User: The target is a CRM domain-containing protein from Thermoprotei.

Target sequence: MSKKLKELKKYCQQRKPDVRIGKAGISEGILKEIDRRLEEQGIVKVKILKAAFNVEKKDRFQIAKEVAEKLGAVLVEVRGKTFTVYREKRARRKNLKPVRE

Starting nanobody, numbered sequentially along its chain: EVQLVESGGGLVQPGGSLRLSCAASGFTFSNYLMGWFRQAPGQEREFVALILRSGSSADYSDSARGRFTISRDNAKNTVYLQMNSLKPEDTGVYFCAAIRFGGYSPDDVELYWGQGTQVTVSS

Predicted structure:
Amino acid sequence: MSKKLKELKKYCQQRKPDVRIGKAGISEGILKEIDRRLEEQGIVKVKILKAAFNVEKKDRFQIAKEVAEKLGAVLVEVRGKTFTVYREKRARRKNLKPVRE
Amino acid sequence: EVQLVESGGGLVQPGGSLRLSCAASGFTFSNYLMGWFRQAPGQEREFVALILRSGSSADYSDSARGRFTISRDNAKNTVYLQMNSLKPEDTGVYFCAAIRFGGYSPDDVELYWGQGTQVTVSS
Repeated sequence: MSKKLKELKKYCQQRKPDVRIGKAGISEGILKEIDRRLEEQGIVKVKILKAAFNVEKKDRFQIAKEVAEKLGAVLVEVRGKTFTVYREKRARRKNLKPVRE
Repeated sequence: EVQLVESGGGLVQPGGSLRLSCAASGFTFSNYLMGWFRQAPGQEREFVALILRSGSSADYSDSARGRFTISRDNAKNTVYLQMNSLKPEDTGVYFCAAIRFGGYSPDDVELYWGQGTQVTVSS
């Protein structure tokens, strides 16, 4: 049917990284930062620094998949030491009370 | 059958404006990101603008940012590109794209293209 085109890969490649994962690895802090940027702009490019590989002991695909899964985001591209994730802005959650059990 | 039909192209002087439209049919429009790409003769198709499904956020190429605005009307199944301050380097065929990303795999993407509309910026 349709498939990923080189134009989308080129788009992801040409973006400057928005966020960097460093020596703290896949920390709560970095996940919160990526989450915030996903809410603001919907598409986020992440650079994986050398120190992050050392701390996580995972390859680039494992790191990218874990971040995407933890944030409920779509993994768009993994290229070199970067990856791009996408997520639509979430609707503001209302305080819904259970209708009587 | 999926169809994307661009319109609104034409000849314009430098500094002028054009508004492109892309009418979509054959799929659930609100489930797709929409984008505009352009291609000059002998060049690869390049990214211009992308808008999320709800229209809540948009991204632009460096050359488009500040001059072009992408928008969508999900009730009319239409995406637009308002192009201001046009330059000769904006000349090319502009293609509408409909994109749906798959789950956690970057290999699983749906992508449809329109046939394009010509934009020519010349004195």

Expert: All structures and changes in binding described here are predicted rather than measured.

User: What is the net effect on binding of changing the nanobody's leucine 52 to glycine?

Expert: A large predicted loss against the starting design, which remains the parent. Leu52, in CDR2, rests against target Glu88, and with glycine the nanobody has no reliable placement. Removing the side chain may cost both packing and loop rigidity.

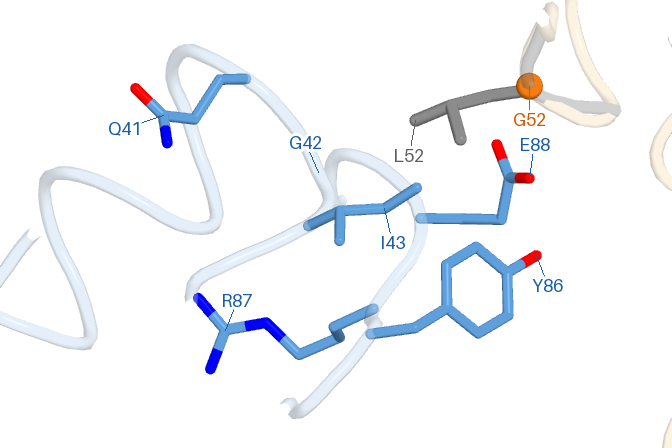
Leucine 52 to glycine near target Ile43 and Glu88, with the old side chain gray, the new residue orange and target residues blue. In every panel, a dashed line is a polar contact in that particular model; some don't hold up in repeat predictions, and the text doesn't count them.

User: Is leucine 52 to lysine an improvement or a regression?

Expert: A large predicted regression. Leucine's contact with target Glu88 gives way to an uncertain binding position. Lysine could in principle pair with that glutamate, but opposite charge apparently cannot replace leucine's fit.

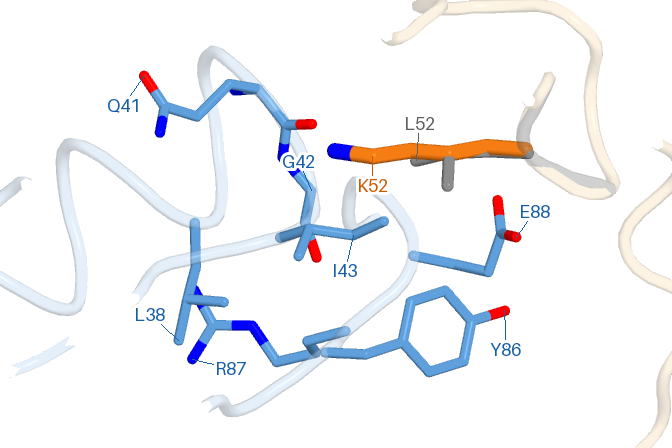
Leucine 52 to lysine, with target Gln41, Ile43 and Glu88.

User: Would a candidate with serine 57 to glycine outcompete the parent?

Expert: No, it is expected to lose. Ser57 in CDR2 touches target Gln41 and hydrogen-bonds to its backbone. Glycine has no hydroxyl to offer and may loosen the loop, which could explain why no convincing complex emerges.

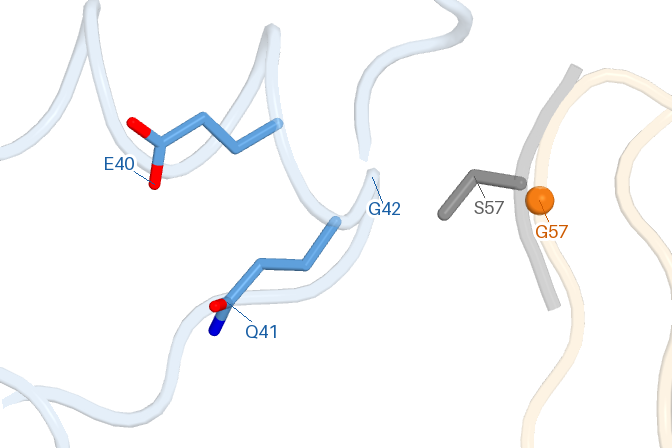
Serine 57 to glycine, with target Glu40, Gln41 and Gly42.

User: Should I expect proline 106 to leucine to boost binding?

Expert: Yes, a boost is predicted, and this candidate becomes the parent. Pro106 in CDR3 only grazes target Leu75. Leucine lies against target Lys9 and Glu77 and forms a backbone-to-backbone hydrogen bond with Val76, on a target strand. Its longer reach and a backbone freed from proline's ring may both help.

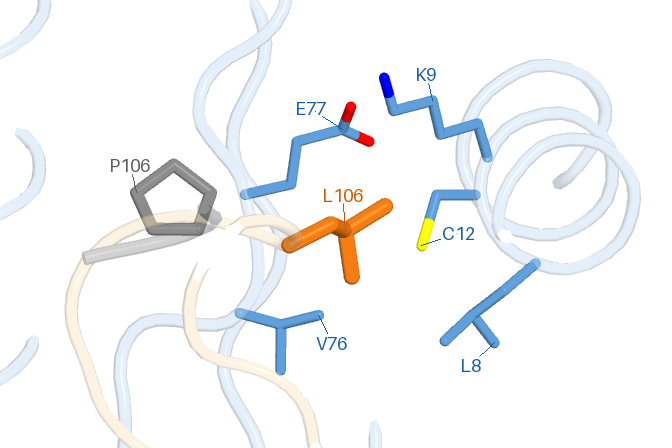
Proline 106 to leucine, with target Lys9, Val76 and Glu77.

User: Does serine 105 to arginine sacrifice binding strength?

Expert: Yes, predicted strength drops. Ser105 in CDR3 brushes target Leu75 and Val76, whereas arginine makes no lasting contact. A long, charged side chain seems a poor match for these nonpolar residues.

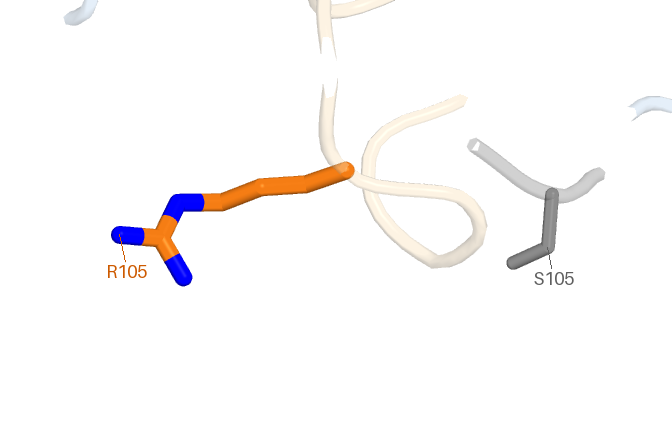
Serine 105 to arginine, with no target residue close enough to be drawn.

User: On the current parent, does leucine 52 to lysine give tighter, looser or the same binding?

Expert: Much looser, by prediction. Leu52 now nestles among target Gly42, Ile43, Tyr86 and Glu88, and lysine again leaves the placement unresolved. The partly nonpolar surroundings may explain the preference for leucine.

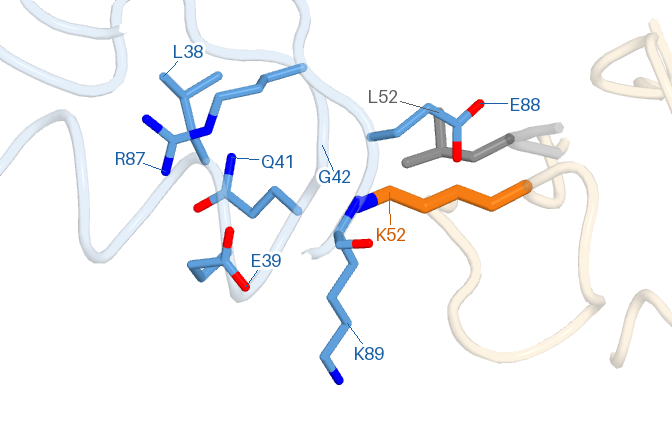
Leucine 52 to lysine, with target Gln41, Gly42 and Glu88.

User: What is the net effect of leucine 111 to glutamate?

Expert: A net loss in predicted binding. Either side chain at this CDR3 position touches Leu5 on a target helix, but with glutamate the nanobody shifts. A carboxylate is probably a poorer partner for that hydrophobic residue.

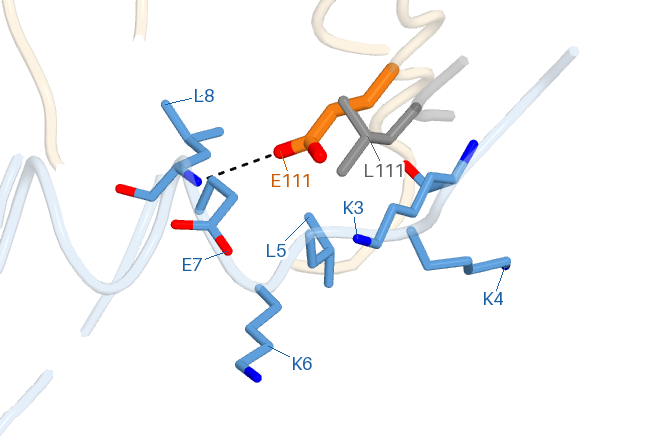
Leucine 111 to glutamate, with target Lys4, Leu5 and Leu8.

User: Is serine 105 to leucine an improvement or a regression?

Expert: A predicted improvement, so it joins Leu106 in the parent. Where serine only skimmed the target strand, leucine presses against its Leu75 and Glu77 and makes a backbone-to-backbone hydrogen bond with Leu75. Binder Leu111 also reaches target Leu8. Given arginine's result, nonpolar bulk seems to matter more than size alone.

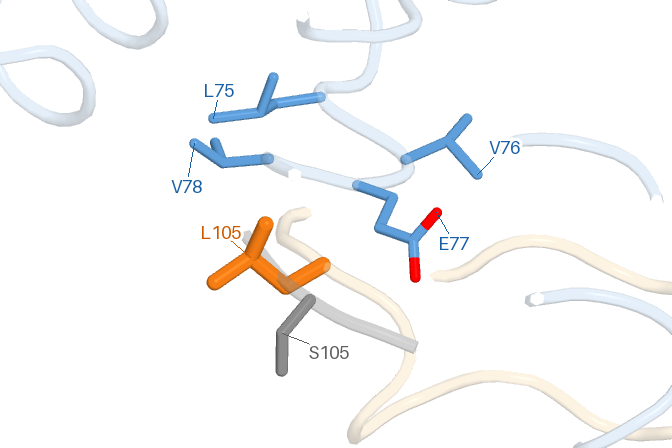
Serine 105 to leucine, with target Leu75, Val76, Glu77 and Val78.

User: Would glycine 102 to tyrosine let a candidate outcompete the parent?

Expert: No, the predictions favor the parent. Gly102 in CDR3 lightly touches target Val74, and tyrosine finds no stable partner. Binder Phe101 gains contact with target Leu8 and Val74, and binder Leu106 with target Val76. However, binder Leu105 leaves target Glu77 and binder Leu111 leaves target Leu8. The ring appears to rearrange the loop without adding a grip of its own.

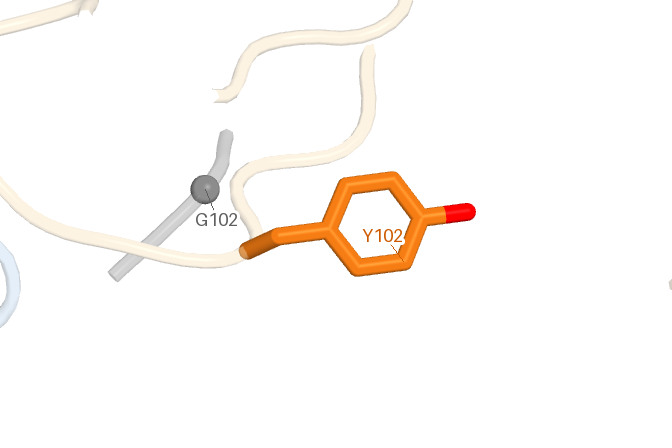
Glycine 102 to tyrosine, with no target residue near enough to be shown.

User: Should I expect valine 109 to threonine to boost binding?

Expert: Yes, computed binding improves, and the change is carried forward. Both side chains touch target Leu5, so the differences lie elsewhere. In the same CDR3 loop, Tyr104 gains target Lys65, and Leu105 gains target Phe61 and Val78. Meanwhile, binder Leu52 loses target Tyr86, and binder Leu106 loses its backbone hydrogen bond with target Val76. The loop may settle more favorably, though threonine's own contact does not explain why.

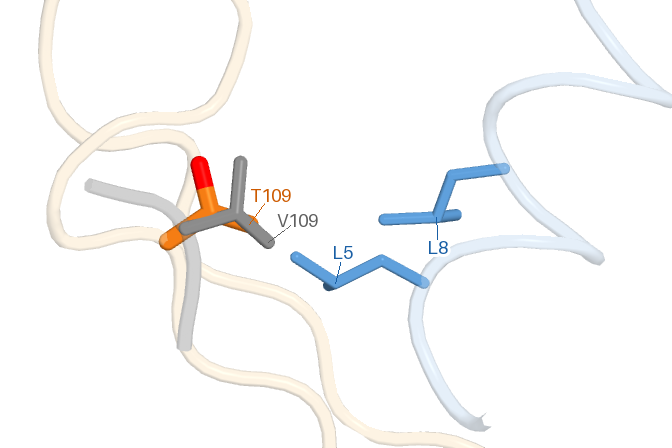
Valine 109 to threonine, with target Leu5 and Leu8.

User: Does leucine 50 to phenylalanine sacrifice binding strength?

Expert: Yes, a great deal of predicted strength is lost. Leu50 in CDR2 sits against target Tyr11, and with phenylalanine no dependable arrangement appears. Aromatic rings can stack, but there may be too little room here, since binder Phe47 also meets that tyrosine.

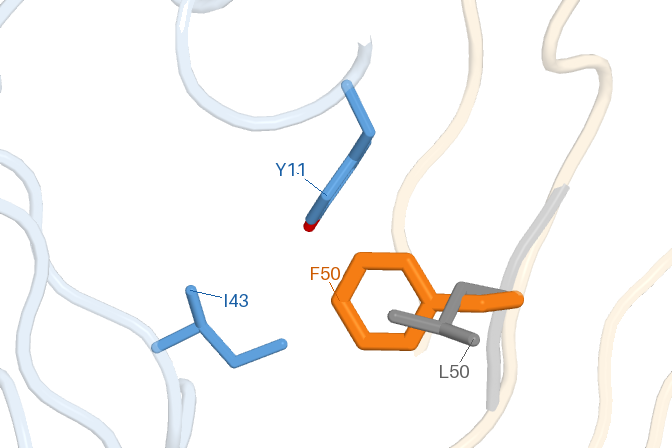
Leucine 50 to phenylalanine, with target Tyr11 and Ile43.

User: What is the verdict on leucine 111 to tyrosine: tighter, looser or the same?

Expert: Looser, as modelled. Tyrosine keeps the contact with target Leu5, and binder Arg45 picks up target Glu7, but binder Leu105 loses target Val78. The larger, more polar side chain may disturb packing elsewhere in CDR3.

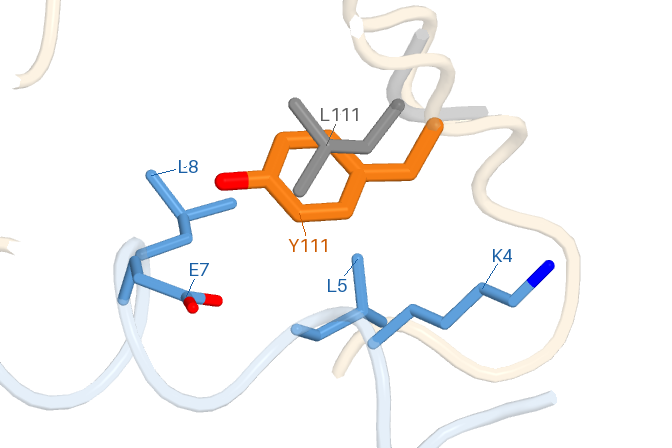
Leucine 111 to tyrosine, with target Leu5, Glu7 and Leu8.

User: What is the net effect of arginine 53 to tyrosine?

Expert: A large loss is predicted. Arg53 in CDR2 leans on target Glu88 and hydrogen-bonds to it through its own backbone. With tyrosine, the nanobody cannot be placed with confidence. A flexible, positive side chain probably suits this acidic neighbor better than a rigid ring.

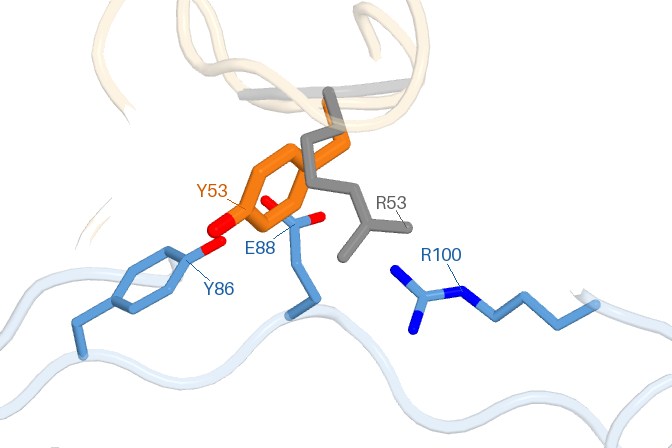
Arginine 53 to tyrosine, with target Tyr86 and Glu88.

User: Is leucine 111 to tryptophan an improvement or a regression?

Expert: A large regression in computed binding. Tryptophan trades target Leu5 for Lys4 and Leu8, with a backbone hydrogen bond to Lys4. The nanobody shifts, and its Phe37, Asp59 and Ile99 lose their packing against target Glu7, Tyr11 and Leu8, respectively. Making room for the bulky ring seems to spoil the wider fit along the helix.

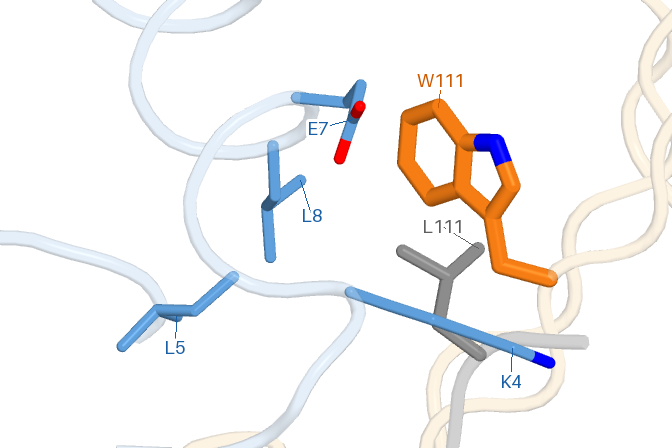
Leucine 111 to tryptophan, with target Lys4, Leu5 and Leu8.

User: Would a candidate with leucine 106 to valine outcompete the parent?

Expert: No, it is expected to lose by a wide margin. Leu106 bridges Leu5 and Lys9 on the target helix and Val76 on the strand, while valine yields no trustworthy complex. Though also hydrophobic, valine is shorter and branches nearer the backbone, so it may not span the gap.

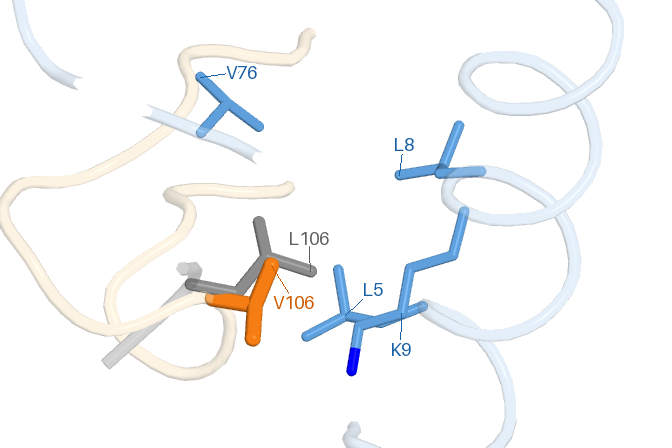
Leucine 106 to valine, with target Leu5, Lys9 and Val76.

User: Should I expect leucine 52 to tryptophan to boost binding?

Expert: No, expect a steep decline. Tryptophan keeps leucine's contacts with target Gly42, Ile43 and Glu88, adds Tyr86, and hydrogen-bonds to the Gly42 backbone. Other gains include a salt bridge from binder Arg53 to target Glu88. Yet binder Leu105 loses target Phe61 and Val78. That distant loss may matter, but the contacts do not readily explain so large a drop.

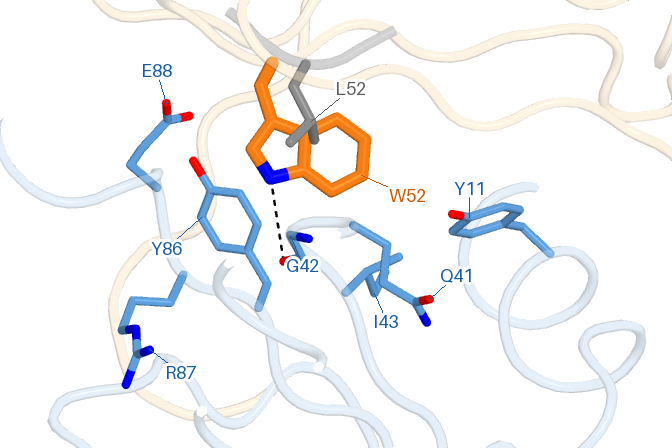
Leucine 52 to tryptophan, with target Gly42, Ile43, Tyr86 and Glu88.

User: Does leucine 52 to histidine sacrifice binding strength?

Expert: Yes, predicted strength falls sharply. Histidine touches target Gln41 instead of Gly42, Ile43 and Glu88. Despite some new contacts elsewhere, binder Arg53 loses its hydrogen bond to target Glu88, and binder Tyr104 and Leu105 part from target Lys65 and Phe61, respectively. The polar ring seems to seat CDR2 differently, with effects reaching CDR3.

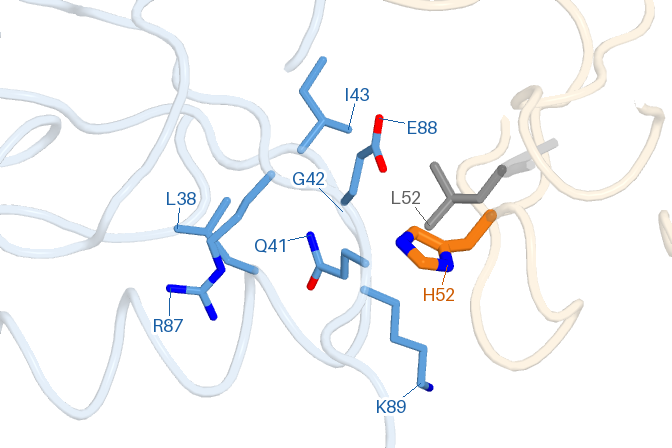
Leucine 52 to histidine, with target Gln41, Gly42, Ile43 and Glu88.

User: Give a verdict on leucine 50 to alanine: tighter, looser or the same?

Expert: Far looser, by prediction. Alanine still touches target Tyr11, but the nanobody moves. Its Arg53 swaps the hydrogen bond to target Glu88 for bonds to the backbone of target Leu38 and Glu39, while its Leu33 and Leu105 lose target Tyr86 and Phe61, respectively. Since phenylalanine also fares badly, leucine may act as a well-sized spacer.

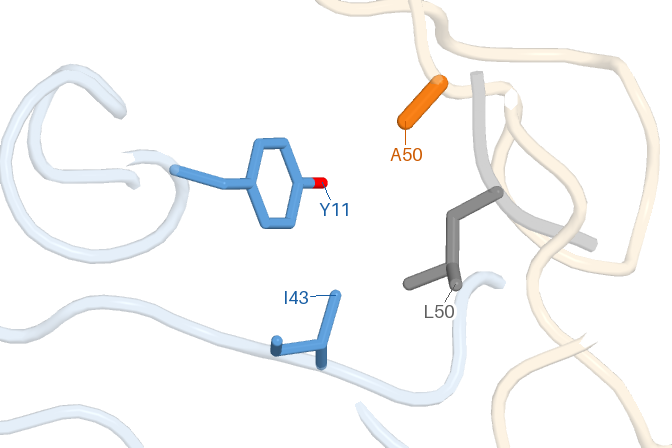
Leucine 50 to alanine, with target Tyr11 and Ile43.

User: What is the net effect of phenylalanine 101 to arginine?

Expert: A large loss in predicted binding. Phe101 in CDR3 lies against target Val76 and Tyr86, and arginine leaves no well-defined binding position. This patch probably prefers a nonpolar ring to a charge that is costly to bury.

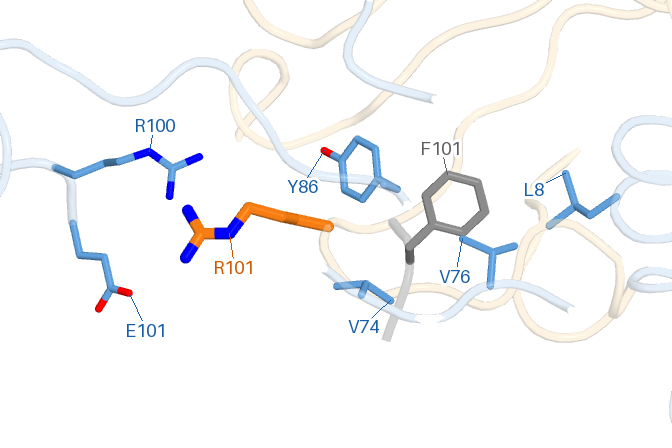
Phenylalanine 101 to arginine, with target Leu8, Val76 and Tyr86.

User: Which design comes out best, and what does this target want from a binder?

Expert: The best combines proline 106 to leucine, serine 105 to leucine and valine 109 to threonine. It is predicted to bind far better than the starting design, with a confidently modelled interface.

Its sequence is: EVQLVESGGGLVQPGGSLRLSCAASGFTFSNYLMGWFRQAPGQEREFVALILRSGSSADYSDSARGRFTISRDNAKNTVYLQMNSLKPEDTGVYFCAAIRFGGYLLDDTELYWGQGTQVTVSS

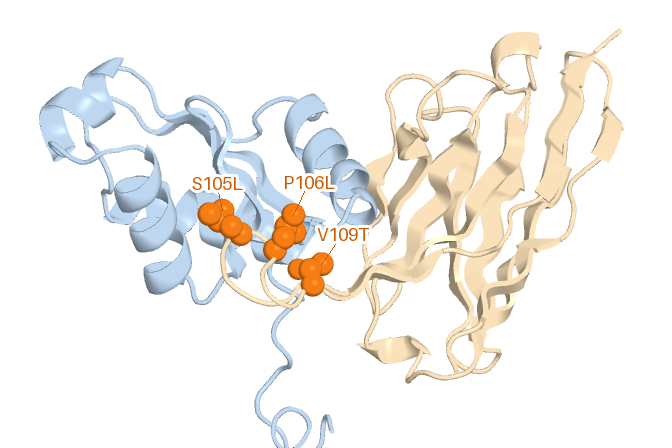
The whole final complex, with the target pale blue, the binder pale orange and the side chains that differ from the start as orange spheres.

The predictions favor a CDR3 that lays nonpolar side chains across the target's helices and strands. Binder Phe101 covers target Val76 and Tyr86, binder Leu105 meets target Phe61, Leu75, Glu77 and Val78, and binder Leu106 links target Leu5 and Lys9 to Val76. Beside target Leu5, the binder does better with threonine than valine at 109, and best with leucine at 111.

In CDR2, they favor medium-sized leucines at 50, against target Tyr11, and at 52, against target Gly42, Ile43 and Glu88. They also favor arginine at 53 beside target Glu88 and serine at 57 beside target Gln41. Salt bridges from binder Glu44 and Asp59 to target Lys10 and Arg15 persist, though no candidate tests them.

The predictions argue against glycine at binder positions 52 and 57, smaller side chains at 50 and 106, aromatic rings at 50, 52, 53, 102 and 111, and the charges tried at 52, 101, 105 and 111. New local contacts appear to help only when the rest of the interface keeps its fit.